Antibody variants against ribosomal protein bL17

The target was the bacterial large ribosomal subunit protein bL17: MRHKVAGRKLGRSSGHRRALFRNLITELFRHRRITTTEAKAKAVRSEAEKLITVAKNSLGKESDVHERRQVLKTVTDAEVVRELFERIAPEYKDRPGGYTRIIKLGPRQGDAAPMAILELVE

The starting antibody Fv, numbered sequentially along each chain, was: VH: EVQLVESGGGLVQPGGSLRLSCAASGFTISDYSMSWVRQAPGKGPEWVANIKRRSGRTHYVDSVKGRFTISRDNAKNSLYLQMNSLRAEDTAVYYCARNTKDGRSLDYWGQGTLVTVSS VL: DIQMTQSPSSLSASVGDRVTVTCRASEFIYNVVNWYQQKPGKAPKVLIYAMNKLHSGVPSRFSGSGSGTDFTLTISSLQPEDFATYYCQQSFTLRWTFGQGTKLEIK

All structures and binding changes here were computed, not measured.

The first variant combined VH p.Lys52Gly/p.Arg54Ile with VL p.Ile29Val/p.Leu94Arg. In CDR-H2, Lys52 had rested against target Glu122, and Arg54 against target Tyr92 and Glu122, close to the positive Arg95. Neither VL residue had made steady contact. In the model, these mutations rendered the binder stickier, giving a new baseline. VH Ile54 packed on target Tyr92, Arg95, Val121 and Glu122, and VH positions 53 to 55 formed backbone hydrogen bonds with Glu122. Trading charge repulsion for hydrophobic packing plausibly helped, though no mutation was tested alone.

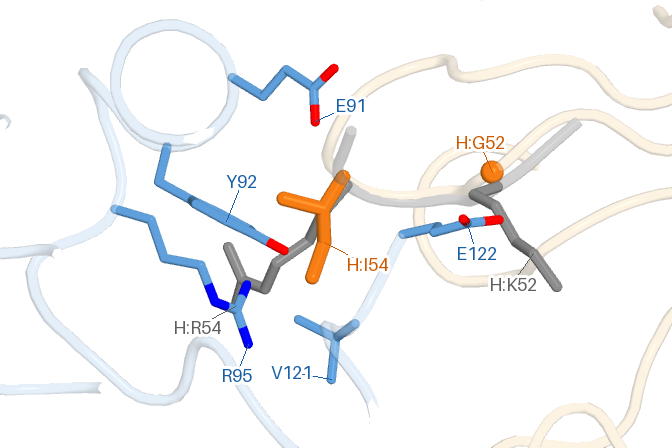
VH p.Lys52Gly/p.Arg54Ile near target Tyr92, Arg95 and Glu122, with the old binder laid onto the new pose, old side chains gray, new ones orange and target residues blue. These views use one predicted model apiece and draw its polar contacts as dashes; only those that persist from model to model count as bonds in the text.

Next came VH p.Gly52Leu/p.Ile54Phe/p.Arg57Met. Gly52 had grazed target Glu122, Ile54 had sat against Tyr92 and Val121, and Arg57 had formed salt bridges with target Glu91 and Glu122. This variant was predicted to bind far less strongly than the baseline. No reliable pose emerged. Methionine cannot form salt bridges, and the added bulk may have crowded the loop.

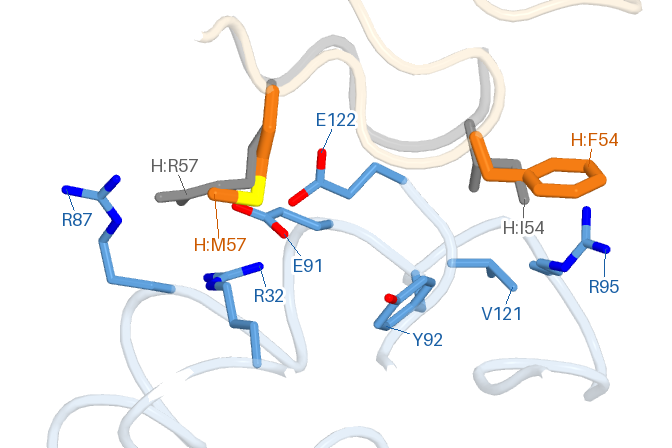
VH p.Ile54Phe/p.Arg57Met laid onto the earlier pose, near target Glu91, Tyr92 and Glu122.

VH p.Ile54Leu was paired with VL p.Phe28Tyr/p.Arg94Phe. Besides Ile54's hydrophobic contacts, this involved Phe28, lying on target Gln109, and Arg94, brushing target Arg33. The combination was predicted to be detrimental to binding. VL Tyr28 gained a hydrogen bond to the target's Pro107 backbone and VL Phe94 packed on Arg33, but VH Leu54 lost target Val121. Isoleucine's branching may fit this site better.

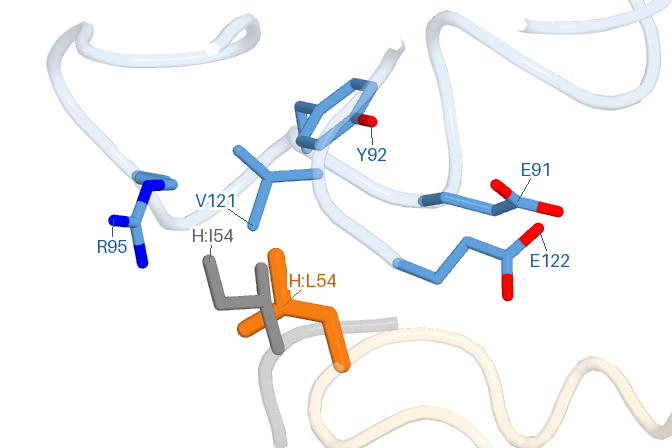
VH p.Ile54Leu beside target Tyr92, Arg95, Val121 and Glu122.

Another variant carried VH p.Arg57Gln/p.Lys101Trp and VL p.Phe92Tyr. Arg57 had bridged the target's two glutamates, Lys101 had backbone-bonded to target Arg101, and Phe92 had covered target Leu105 and Ile117. It was expected to bind less avidly than the baseline. VH Trp101 added no contact, while VL Tyr92 exchanged Leu105 for a hydrogen bond to target Thr35. Neutral VH Gln57 lost the salt bridges, a likely cost.

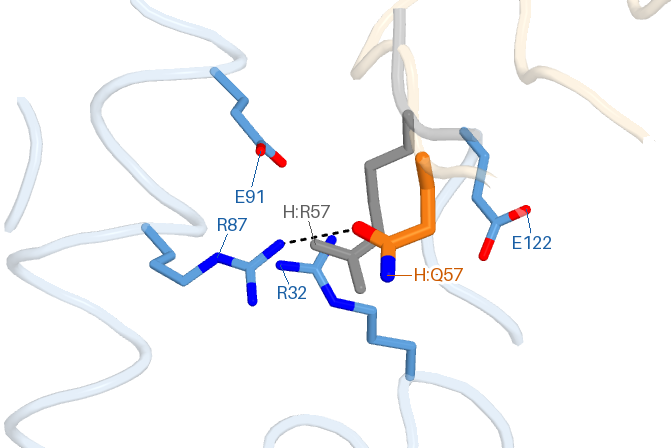
VH p.Arg57Gln near target Arg32, Glu91 and Glu122.

VH p.Lys101Asn/p.Asp102Ser came with VL p.Tyr30Val. Both CDR-H3 residues had backbone-bonded to target Arg101, while Tyr30 had spread across target Thr35, Leu105, Arg108 and Met115. These mutations rendered the modelled binder far less sticky, with no dependable pose. Valine was probably too small to cover the aromatic ring's patch, although the VH mutations may have contributed.

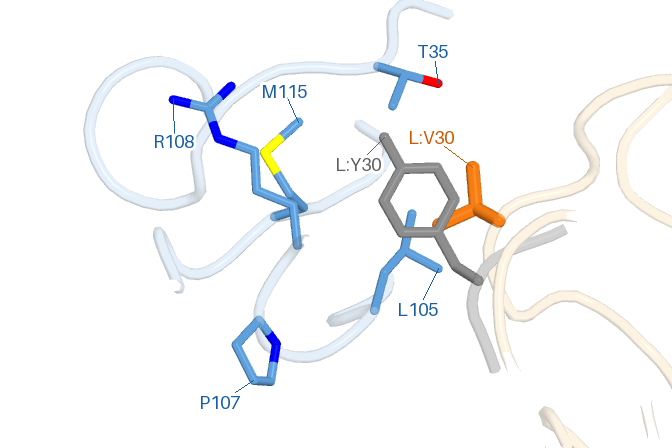
VL p.Tyr30Val near target Leu105, Arg108 and Met115.

Then came VH p.Gly52Ile/p.Ser55Ala with VL p.Phe28Asp/p.Tyr30Glu. Gly52 had skimmed target Glu122 and Ser55 had hydrogen-bonded to it, while the two VL rings had covered target Gln109 and the Leu105 patch. The prediction was much weaker binding than the baseline's, and the pose was uncertain. Despite target Arg108 nearby, carboxylates probably made poor substitutes for rings on this partly hydrophobic surface.

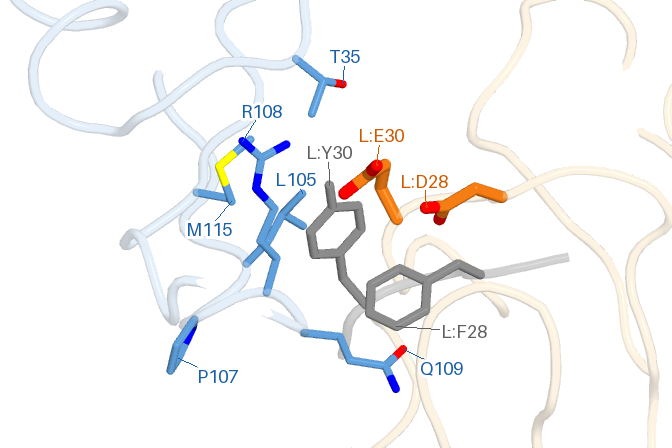
VL p.Phe28Asp/p.Tyr30Glu near target Leu105, Arg108 and Gln109.

VH p.Gly52Asn was combined with VL p.Asn31Phe/p.Arg94Gln. Asn31 had packed on target Leu105 and hydrogen-bonded to its backbone, whereas Gly52 and Arg94 had made only glancing contacts. Applied to this binder, the set was predicted to be highly detrimental. With no trustworthy pose, the cause stayed open, but phenylalanine's bulky side chain could not have supplied asparagine's hydrogen bond.

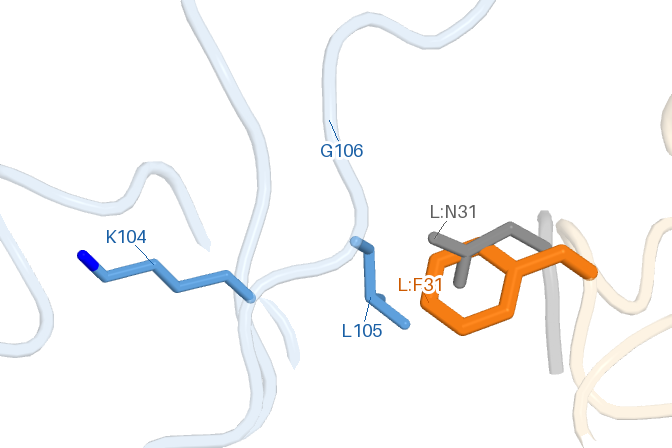
VL p.Asn31Phe beside target Lys104, Leu105 and Gly106.

VH p.Ile54Lys/p.Arg57Asp and VL p.Val32Phe followed. Ile54 had lain against target Arg95, Arg57 had paired with target Glu91 and Glu122, and Val32 had just reached target Leu105. This variant was expected to bind far less avidly, and the model could not place it with confidence. Both VH mutations would have brought like charges together, which plausibly explained the loss.

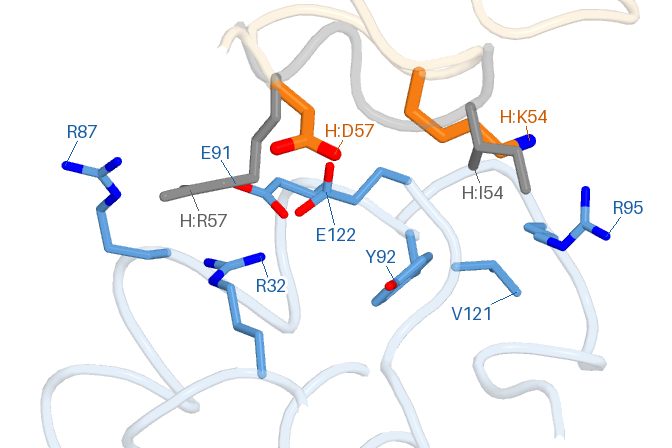
VH p.Ile54Lys/p.Arg57Asp laid onto the earlier pose, near target Glu91, Arg95 and Glu122.

VH p.Arg53Lys/p.Asp102Gln was joined by VL p.Asn31Ile/p.Thr93Trp. Arg53 and Asp102 had backbone-bonded to target Glu122 and Arg101 respectively, Asn31 had held target Leu105, and Thr93 had brushed target Arg33. In the prediction, the binder became less sticky. Yet both VH backbone bonds survived, VH Gln102 reached target Ile103, and VL Ile31 still bonded to Leu105, now backbone to backbone. The contacts offered no clear explanation.

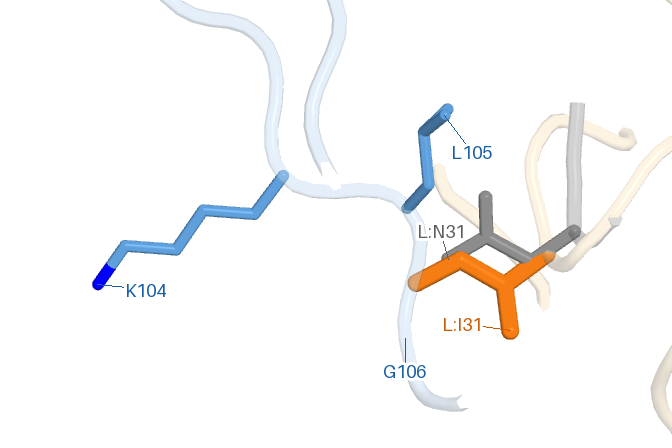
VL p.Asn31Ile beside target Lys104, Leu105 and Gly106.

VH p.Ser55Gly/p.Lys101Asp came with VL p.His55Gln. Ser55 had touched target Glu91 and hydrogen-bonded to Glu122, Lys101 had backbone-bonded to target Arg101, and His55 had lacked steady contact. This variant was predicted to bind more strongly and became the baseline. VH Gly55 gave up the hydrogen bonds, VH Asp101 kept its backbone bond, and VL Gln55 stayed clear of the target. These contacts did not explain the gain, although a negative charge near target Arg101 may have helped.

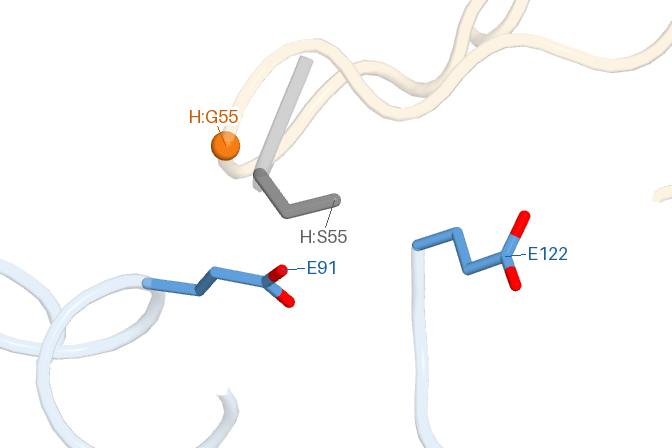
VH p.Ser55Gly near target Glu91 and Glu122.

Against this baseline came VH p.Arg53Gly/p.Ile54Leu with VL p.Phe28Asp. Arg53 had backbone-bonded to target Glu122 near Arg95 and Arg101, Ile54 had occupied the target's Tyr92 site, and Phe28 had covered target Gln109. The mutations were predicted to be detrimental. VH Gly53 and Leu54 preserved the bonds and packing, but VL Asp28 lost steady contact and VL Tyr30 slipped off target Arg108. Weaker CDR-L1 packing may have outweighed any relief of repulsion.

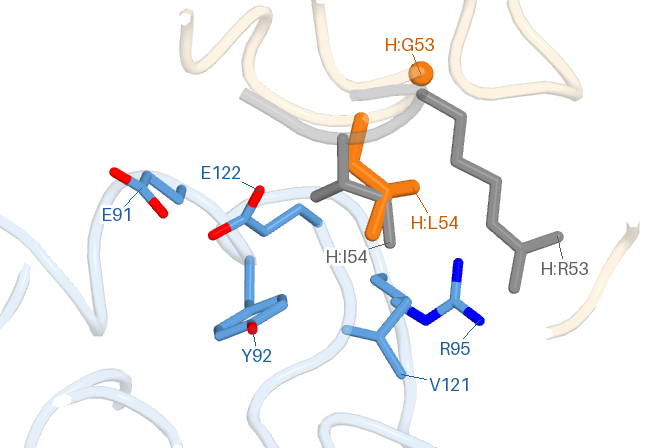
VH p.Arg53Gly/p.Ile54Leu near target Tyr92, Arg95 and Glu122.

VH p.Arg53Val/p.Ile54Asp was tried with VL p.Tyr30Pro/p.Arg94Tyr. The VH pair had gripped target Glu122, Tyr30 had covered the target's Leu105 patch, and Arg94 had by now hydrogen-bonded to the target's His31 backbone. Far less avid binding was expected, and no convincing pose appeared. Removing two substantial packing side chains, VH Ile54 and VL Tyr30, was a plausible cause.

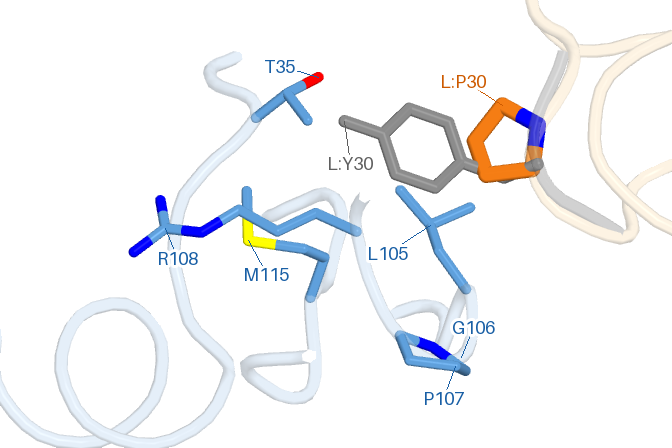
VL p.Tyr30Pro laid onto the earlier pose, near target Leu105, Arg108 and Met115.

VH p.Arg57Gln/p.Asp101Gln/p.Gly103Leu accompanied VL p.Tyr30Val. Arg57 had supplied its salt bridges, Asp101 and Gly103 had adjoined target Arg101, and Tyr30 had packed on target Leu105, Arg108 and Met115. The modelled binder became much less sticky and had no settled pose. Losing both the salt bridges and the ring probably weakened separate anchors at once.

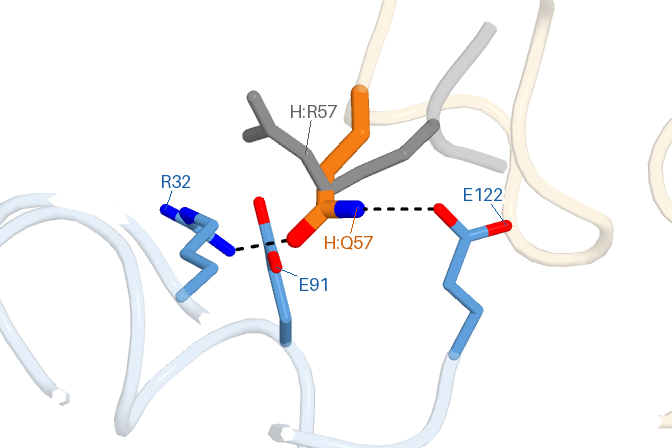
VH p.Arg57Gln near target Arg32, Glu91 and Glu122.

VL p.Val32Leu/p.Phe92Tyr/p.Arg95Ala altered a single chain. Val32 had grazed target Leu105, Phe92 had packed on target Leu105 and Ile117 and backbone-bonded to Arg33, and VL Arg95 had made no steady contact. This variant was predicted to bind about as strongly as the baseline, which was retained. VL Tyr92 lost Leu105 and Arg33 but hydrogen-bonded to target Thr35, while VL Leu32 packed on Leu105, perhaps compensating.

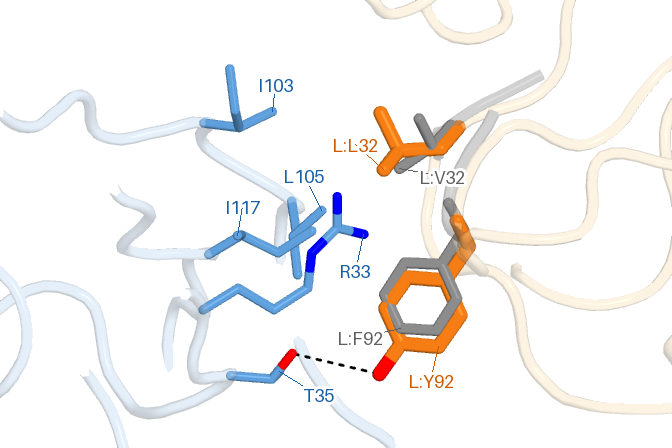
VL p.Val32Leu/p.Phe92Tyr near target Thr35, Leu105 and Ile117.

The best design therefore carried VH p.Lys52Gly/p.Arg54Ile/p.Ser55Gly/p.Lys101Asp and VL p.Ile29Val/p.His55Gln/p.Leu94Arg. It was predicted to bind far better than the start, with moderate confidence in its interface. Its sequence was: VH: EVQLVESGGGLVQPGGSLRLSCAASGFTISDYSMSWVRQAPGKGPEWVANIGRIGGRTHYVDSVKGRFTISRDNAKNSLYLQMNSLRAEDTAVYYCARNTDDGRSLDYWGQGTLVTVSS VL: DIQMTQSPSSLSASVGDRVTVTCRASEFVYNVVNWYQQKPGKAPKVLIYAMNKLQSGVPSRFSGSGSGTDFTLTISSLQPEDFATYYCQQSFTRRWTFGQGTKLEIK

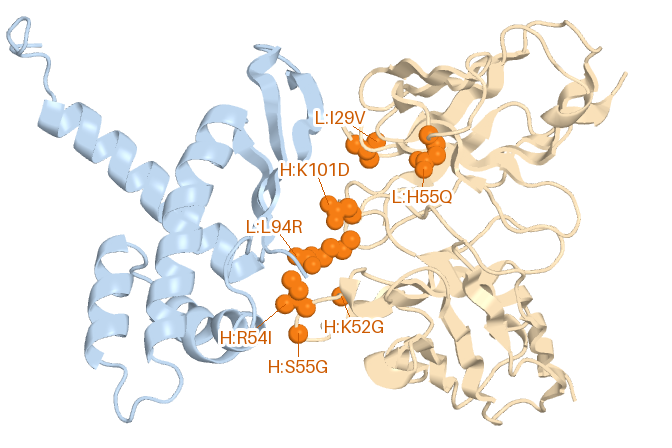
The final complex, with the target pale blue, the binder pale orange and side chains differing from the start as orange spheres.

Since mutations always came in groups, individual preferences remained inferences. Around target Tyr92, Val121 and Glu122, the predictions favored hydrophobic isoleucine at VH 54, glycines at VH 52 and 55, and arginine at VH 57 to pair with Glu91 and Glu122. Beside target Arg101, they favored aspartates at VH 101 and 102, bonding through their backbones. The salt bridge from VH Arg104 to target Glu119 was present but untested.

Along the target's Leu105 strand, the predictions favored aromatic rings at VL 28, 30 and 92 and a small hydrogen-bonding asparagine at VL 31, with VL Arg94 reaching the target's His31 backbone. They argued against enlarging VH Gly52, charging VH 54, removing the positive charge at VH 57 and, especially, replacing VL Tyr30 with a small or acidic residue.